Q: The target is a SipL SPOCS domain-containing protein from Bacillota, possibly just one domain of it: MIIHKQDLVLATERLKVLRVVGERVAQVVVESEVPINAIKIDKIHASLGPFEDHVFENKVVKQGIIHKQVFYVDPDNFVRHISEDIPYMLTVDIPGVKPSDYVEVQNHLVDIDTDFQLVPRKPRRHGHDDDIDAGILAVLRQKVVAHILVKVSEWAQVDVVTDVQAFPKINSMQRSFCHKPNLVNSRIL

The starting design is a 63-residue minibinder: KNERHKGPTIVTFFDEDGNELLTIHDGVNWEDGKTDEEAAEFYKSFRPDELSDPNTKFEVKDA

The predicted pose of the binder on its target:
């Protein structure tokens, strides 16, 4: 195919699109320690509350709450339940992000895992409270690790080519000696 | 009878024959309180191996 490029005609449209600026997997790590009257831990469940994201130049500050549910066995062999809300804040570096009304942040939980240690309290023989503390057997040390896929997108306008037409040029000087009426010119659009 | 429990509860689950499966002494206080069904569903969500049978019965009391 032979094309004379100086005769190209382009048609365009302007589209409004959501452009991904970047994405990162963020890691949330939180720890807690709580006094607990437990002889053993039955079950621990952790979940993420709503995300609160604040967009800055080249980063997102993410904060929220981790909700923990702890089921444990007390000295009377009752199953008991305690809940804990653990706040977190972290910074996610995402080059090219800018604060604007046209930026959206999407979050997807990848995974969440817990680890714990039930640590017996040492008897205290300091001053005046050994007998007062006898009802609290342990300290529950906990870690929660969560991974969150963070996607930042911005609304943008993009011009796209919808049609391309190519026309060959016609040398009109070669037609000046034609005596046929109405055969003066080449193809007309 | 479907009042909202605003303090700690004792939630007991039974099998279809009336045998006790599990009793949970709840230390959690919800700002808006919870109904018997909300409390039962809350604990069922964490213990599917024990409490997923649709014939499971429950009883909720204030602690």
């Amino acid at each position: 195919m032979i094309i004379h490029k100086q005769d190209l005609v382009l048609a365009t449209e302007r589209l409004k699109v959501l452009r991904v600026v970047g994405e990162r997997v963020a890691q949330v790590v939180v720890e807690s320690e709580v006094p607990i009257n437990a002889i053993k831990i039955d079950k621990i469940h952790a979940s993420l509350g709503p995300f609160e994201d604040h967009v800055f130049e080249n980063k997102v500050v993410k904060q929220g709450i981790i909700h923990k549910q702890v089921f444990y066995v007390d000295p009377d062999n009752f199953v008991r339940h305690i809940s804990e809300d653990i706040p977190y804040m972290l910074t996610v570096d995402i080059p090219g992000v800018k604060p604007s009304d046209y930026v959206e942040v999407q979050n997807h939980l990848v995974d969440i895992d817990t680890d714990f240690q039930l640590v017996p309290r040492k008897p205290r023989r300091h001053g005046h409270d050994d007998d007062i503390d006898a009802g609290i057997l342990a300290v529950l040390r906990q870690k929660v690790v969560a991974h969150i896929l963070v996607k930042v997108s911005e609304w943008a306008q993009v011009d796209v080519v919808t049609d391309v037409q190519a026309f060959p040029k016609i040398n009109s000087m070669q037609r000046s000696f034609c005596h046929k009426p109405n055969l003066v010119n080449s193809r007309i659009l | 009878k479907n009042e909202r429990h605003k303090g700690p509860t004792i939630v007991t689950f039974f099998d279809e024959d009336g045998n006790e499966l599990l009793t949970i002494h709840d230390g959690v206080n919800w700002e808006d309180g919870k109904t018997d069904e909300e409390a039962a569903e809350f604990y069922k969500s964490f213990r599917p191996d024990e409490l997923s049978d649709p014939n499971t019965k429950f009883e909720v009391k204030d602690a």

Where do they meet?

A: On the target's strands. The binder's second strand and the following loop form backbone hydrogen bonds with target Val79 and His81. Its first helix lies against target His45, Gln69, Phe71 and His81, and the next loop reaches target Asp42. These structures and all the outcomes are computed, so they are plausible estimates rather than measurements.

Q: The first round is I24A. Binder Ile24, in the second strand, rests against target Phe71. What happens with alanine?

A: Predicted binding is greatly reduced, and no reliable bound arrangement emerges. Alanine is probably too short to cover the Phe71 ring. The starting design remains the baseline, the best so far, on which the next edit is made.

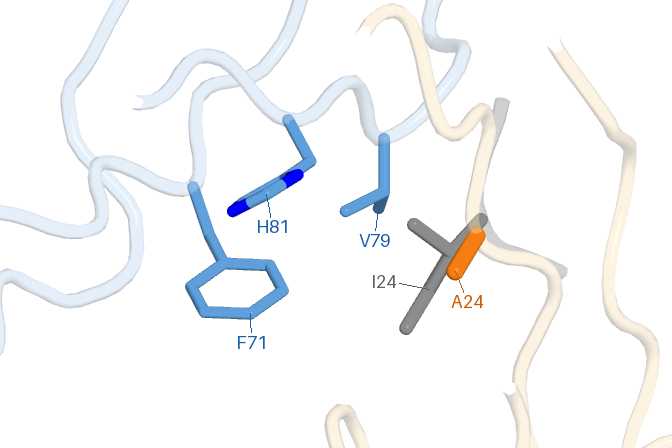
I24A is laid onto the earlier design's pose, with the old side chain gray, the new one orange, and target Phe71, Val79 and His81 blue. Here and below, any dashes link polar atoms that lie close in one sampled model; a bond that most other predictions lack is treated as absent in the text.

Q: Next door, binder His25 touches target Phe78 and Arg80, while its backbone pairs with Val79 and His81. What does H25E do?

A: It scores far below the baseline and is dropped, with the binder's placement left uncertain. Glutamate might seem a natural partner for Arg80, but a flat ring probably fits against that arginine and Phe78 better.

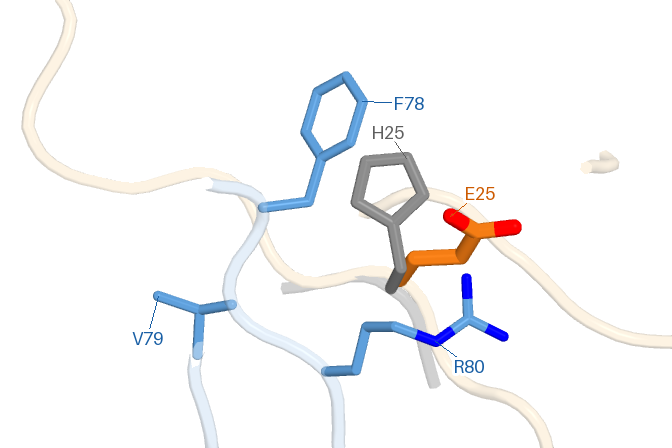
H25E is shown with target Phe78, Val79 and Arg80.

Q: Binder Arg47, in the loop after the helix, forms a salt bridge with target Asp42. How does R47Y fare?

A: It is predicted to strengthen binding, and this variant becomes the baseline. Tyr47 hydrogen-bonds to target Asp42 and lies against Asp42, Lys43 and Phe71. The likely advantage is that tyrosine keeps a polar link while its ring covers more of the target.

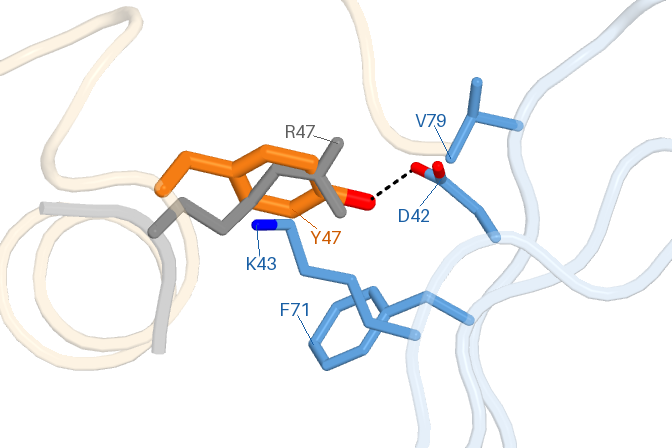
R47Y is shown with target Asp42, Lys43, Phe71 and Val79.

Q: Binder Leu22, in the second strand, only grazes target Val79 in this baseline. What about L22Y?

A: The variant is predicted to bind worse, so leucine stays. Tyr22 does sit against target Val79 and hydrogen-bond to Asp42, so the contacts don't explain the loss. An added hydrogen bond need not bring a net gain.

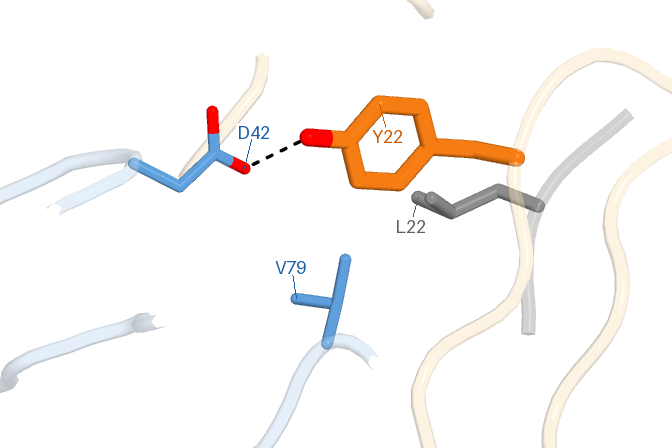
L22Y appears beside target Asp42 and Val79.

Q: On the helix, binder Phe46 lies against target His45, Gln69 and Phe71. What follows from F46N?

A: It is predicted to diminish binding and is set aside. Asn46 still touches target His45 and Phe71 and makes a backbone hydrogen bond with His45, but the Gln69 contact goes. A small amide presumably fills this patch less well than a broad ring.

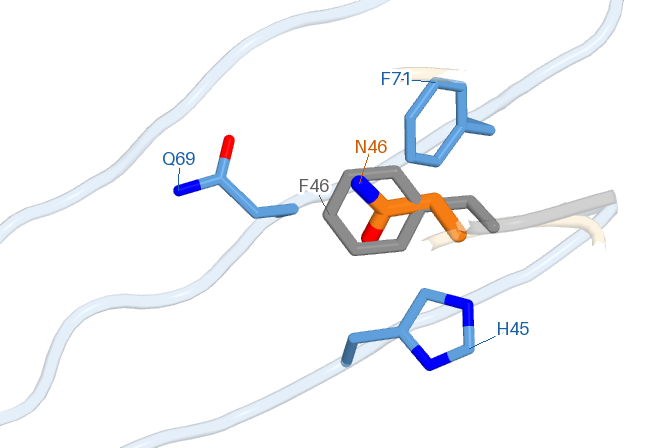
F46N is drawn with target His45, Gln69 and Phe71.

Q: Binder Tyr47 hydrogen-bonds to target Asp42 and also touches Lys43 and Phe71. How does Y47K compare?

A: It scores far below the baseline, with no dependable picture of the complex, so tyrosine stays. Lysine could in principle pair with Asp42, but it lacks the flat group that tyrosine and arginine share. Shape may matter more here than positive charge.

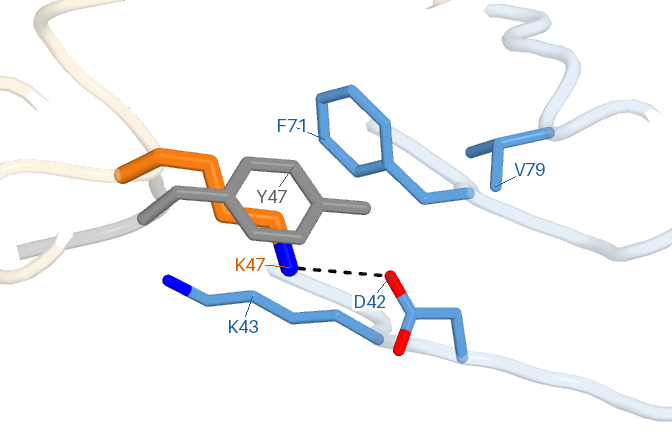
Y47K appears with target Asp42, Lys43, Phe71 and Val79.

Q: Binder Asp26, in the second strand, makes only a glancing contact with target His81. What does D26T change?

A: Predicted binding is essentially unchanged, and the baseline keeps aspartate. Thr26 sits more fully against His81, apparently to little benefit. This also suggests that the negative charge is dispensable.

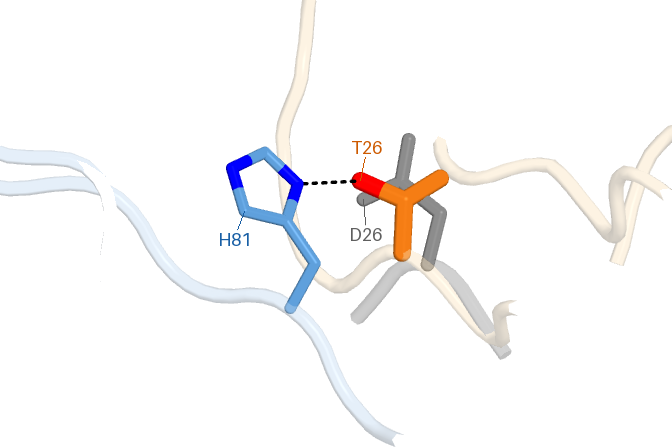
D26T is shown beside target His81.

Q: In the same strand, binder Thr23 just brushes target Val79. What happens with T23F?

A: That edit is predicted to weaken binding sharply and is not kept. The binder has no reliable placement, so the cause is unclear. Threonine's branched side chain favors strands, and a bulky ring might unsettle this one or crowd its approach to the target.

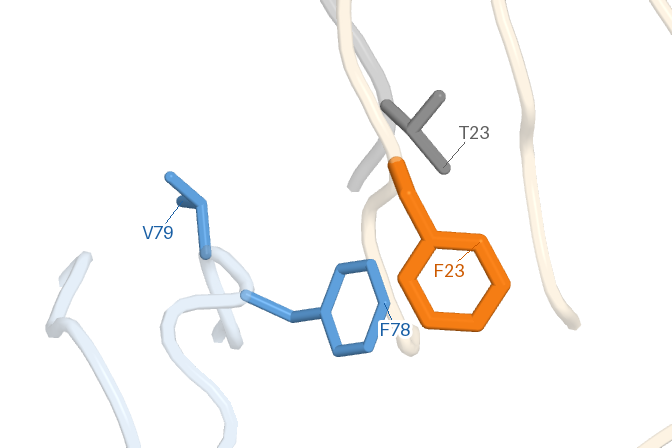
T23F is drawn with target Phe78 and Val79.

Q: Back at binder His25, the ring meets target Phe78 and Arg80, and the backbone bonds to Val79 and His81. How does H25S do?

A: Predicted binding is greatly reduced, so histidine stays. Ser25 retains the backbone bond to target Val79 but loses the one to His81, along with the Phe78 and Arg80 contacts. Taken with the glutamate result, this suggests that the ring helps hold the strand in position for backbone pairing.

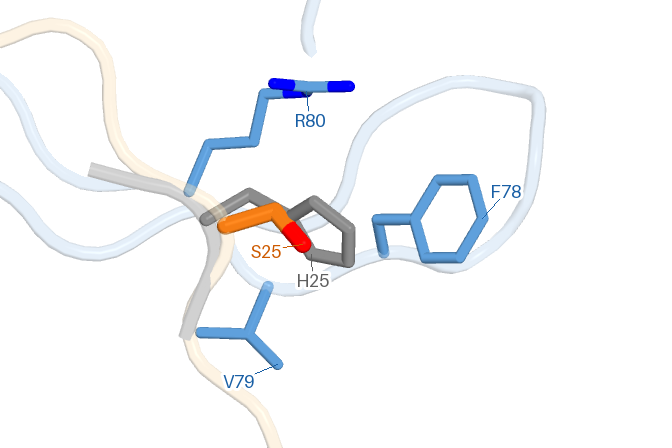
H25S appears with target Phe78, Val79 and Arg80.

Q: Binder Phe42, on the helix, presses against target Gln69 and His81. What comes of exchanging rings with F42H?

A: The variant is predicted to bind much worse and is discarded. His42 hardly reaches either target residue, although binder Asp26 gains a hydrogen bond to target His81. The smaller, more polar ring probably gives up packing that this bond cannot replace.

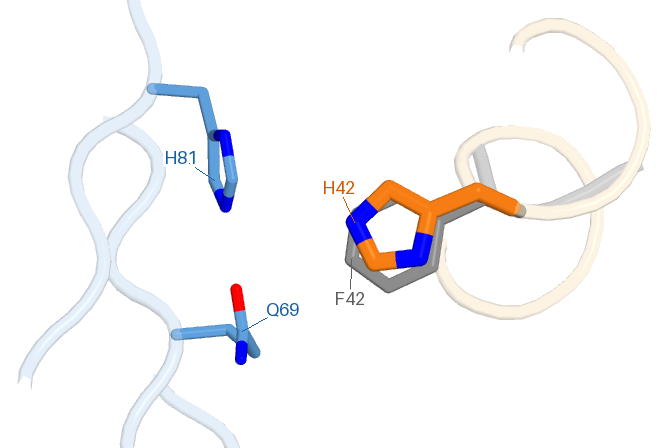
F42H is shown with target Gln69 and His81.

Q: And Y47V, replacing the binder tyrosine that contacts target Asp42, Lys43 and Phe71?

A: It scores far below the baseline, which keeps Tyr47. No convincing bound position emerges. Valine's side chain cannot hydrogen-bond to Asp42 and is probably too short to span this patch, so hydrophobic character alone seems no more sufficient than lysine's charge.

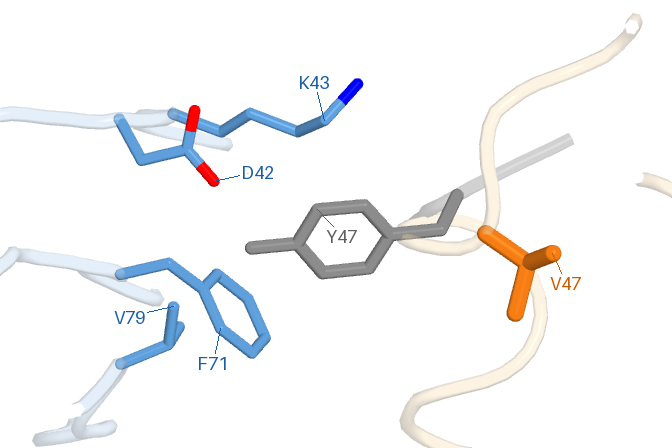
Y47V is laid onto the earlier design's pose, with target Asp42, Lys43, Phe71 and Val79.

Q: D26M puts a longer, nonpolar side chain where binder Asp26 skims target His81. What is the result?

A: It is predicted to diminish binding, so aspartate stays. Met26 touches His81 just as lightly, and the contacts offer no clear explanation. Since threonine is tolerated, the position may prefer a short polar residue.

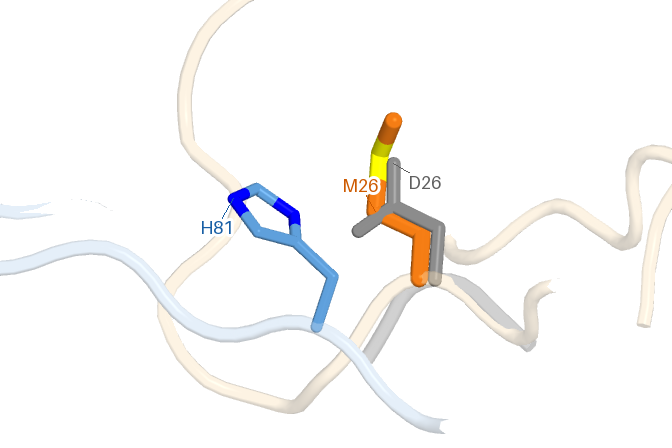
D26M is drawn beside target His81.

Q: What about I24P, where binder Ile24 meets target Phe71?

A: Predicted binding is severely reduced, the complex is uncertain, and isoleucine is retained. Proline lacks a backbone amide hydrogen and tends to distort strands. Like alanine, it probably also leaves Phe71 poorly covered.

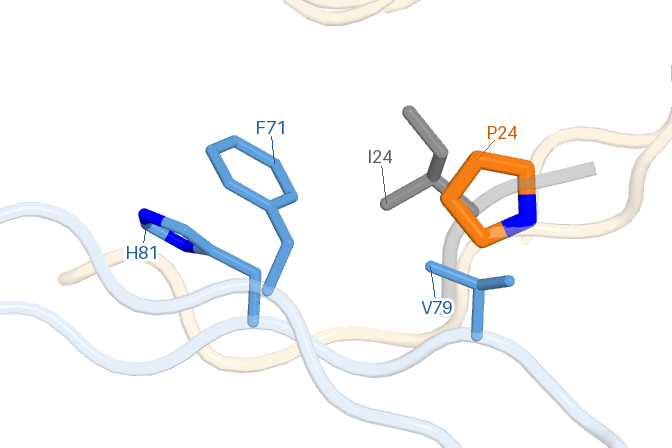
I24P appears with target Phe71, Val79 and His81.

Q: Binder Glu3, in a loop near the start of the chain, has no consistent contact with the target. What does reversing its charge with E3K do?

A: It scores about level with the baseline and is not carried forward. Lys3 finds no lasting partner on the target either, which probably explains why the charge matters so little.

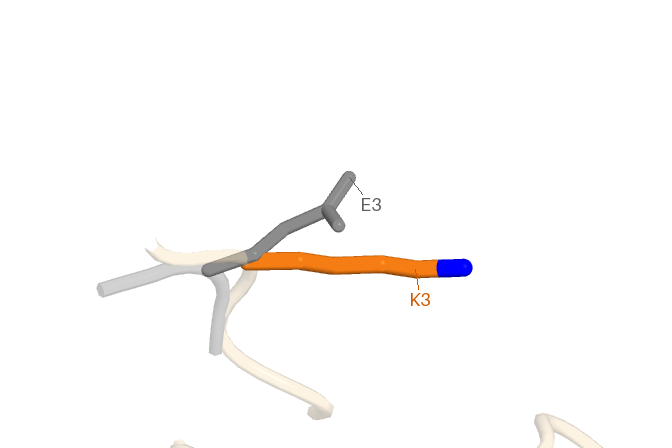
E3K is shown with no target residue near enough to draw.

Q: On the helix, binder Tyr43 lies against target Phe71 and His81 and hydrogen-bonds to His81. What happens when Y43F removes its hydroxyl?

A: The edit is predicted to boost binding greatly, giving a new baseline. Phe43 loses the hydrogen bond but stays against both target rings. Elsewhere, binder Asp26 gains a hydrogen bond to target His81, binder Trp30 settles against that same histidine, and binder Val28 meets target Ser83. Removing the hydroxyl may spare the cost of burying a polar group and let the neighboring residues fit more closely.

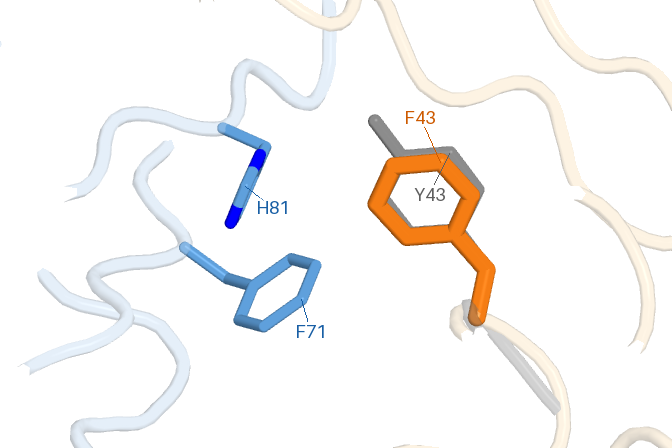
Y43F is drawn with target Phe71 and His81.

Q: Which design comes out best overall?

A: The R47Y/Y43F variant, which is predicted to bind far better than the start and has a confidently modelled interface. Its sequence is: KNERHKGPTIVTFFDEDGNELLTIHDGVNWEDGKTDEEAAEFFKSFYPDELSDPNTKFEVKDA

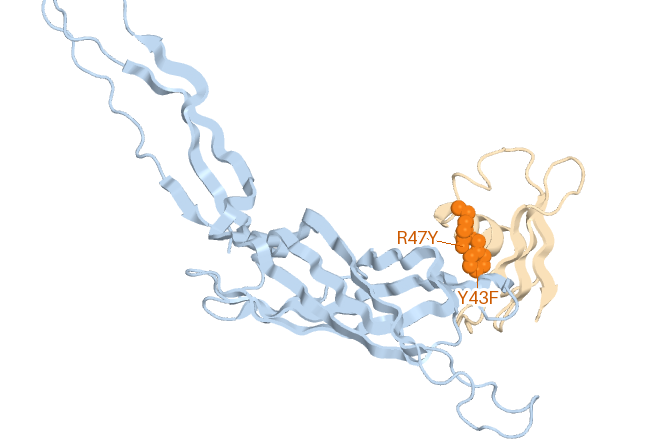
The whole final complex shows the target in pale blue and the binder in pale orange, with the side chains changed by R47Y/Y43F as orange spheres.

Q: What does this target want from a binder?

A: The predictions favor backbone pairing supported by aromatic and hydrophobic packing. Binder His25 and Gly27 supply the backbone bonds to the target strand carrying Val79 and His81. The His25 ring lies against target Phe78 and Arg80, while binder Ile24 offers target Phe71 a bulky, strand-friendly side chain.

On the binder's helix, they favor phenylalanine at 42, 43 and 46, together covering target His45, Gln69, Phe71 and His81. At each position, the more polar alternative scores lower. At binder position 47 they favor tyrosine, which combines a hydrogen bond to target Asp42 with packing against Lys43 and Phe71. Binder position 26 accepts either aspartate or threonine, both short and polar.

The binder edits to avoid, by these predictions, are alanine or proline at 24, loss of the ring at 25, and lysine or valine at 47. Larger side chains at the lightly touching positions 22, 23 and 26 are also disfavored, even where they add a contact.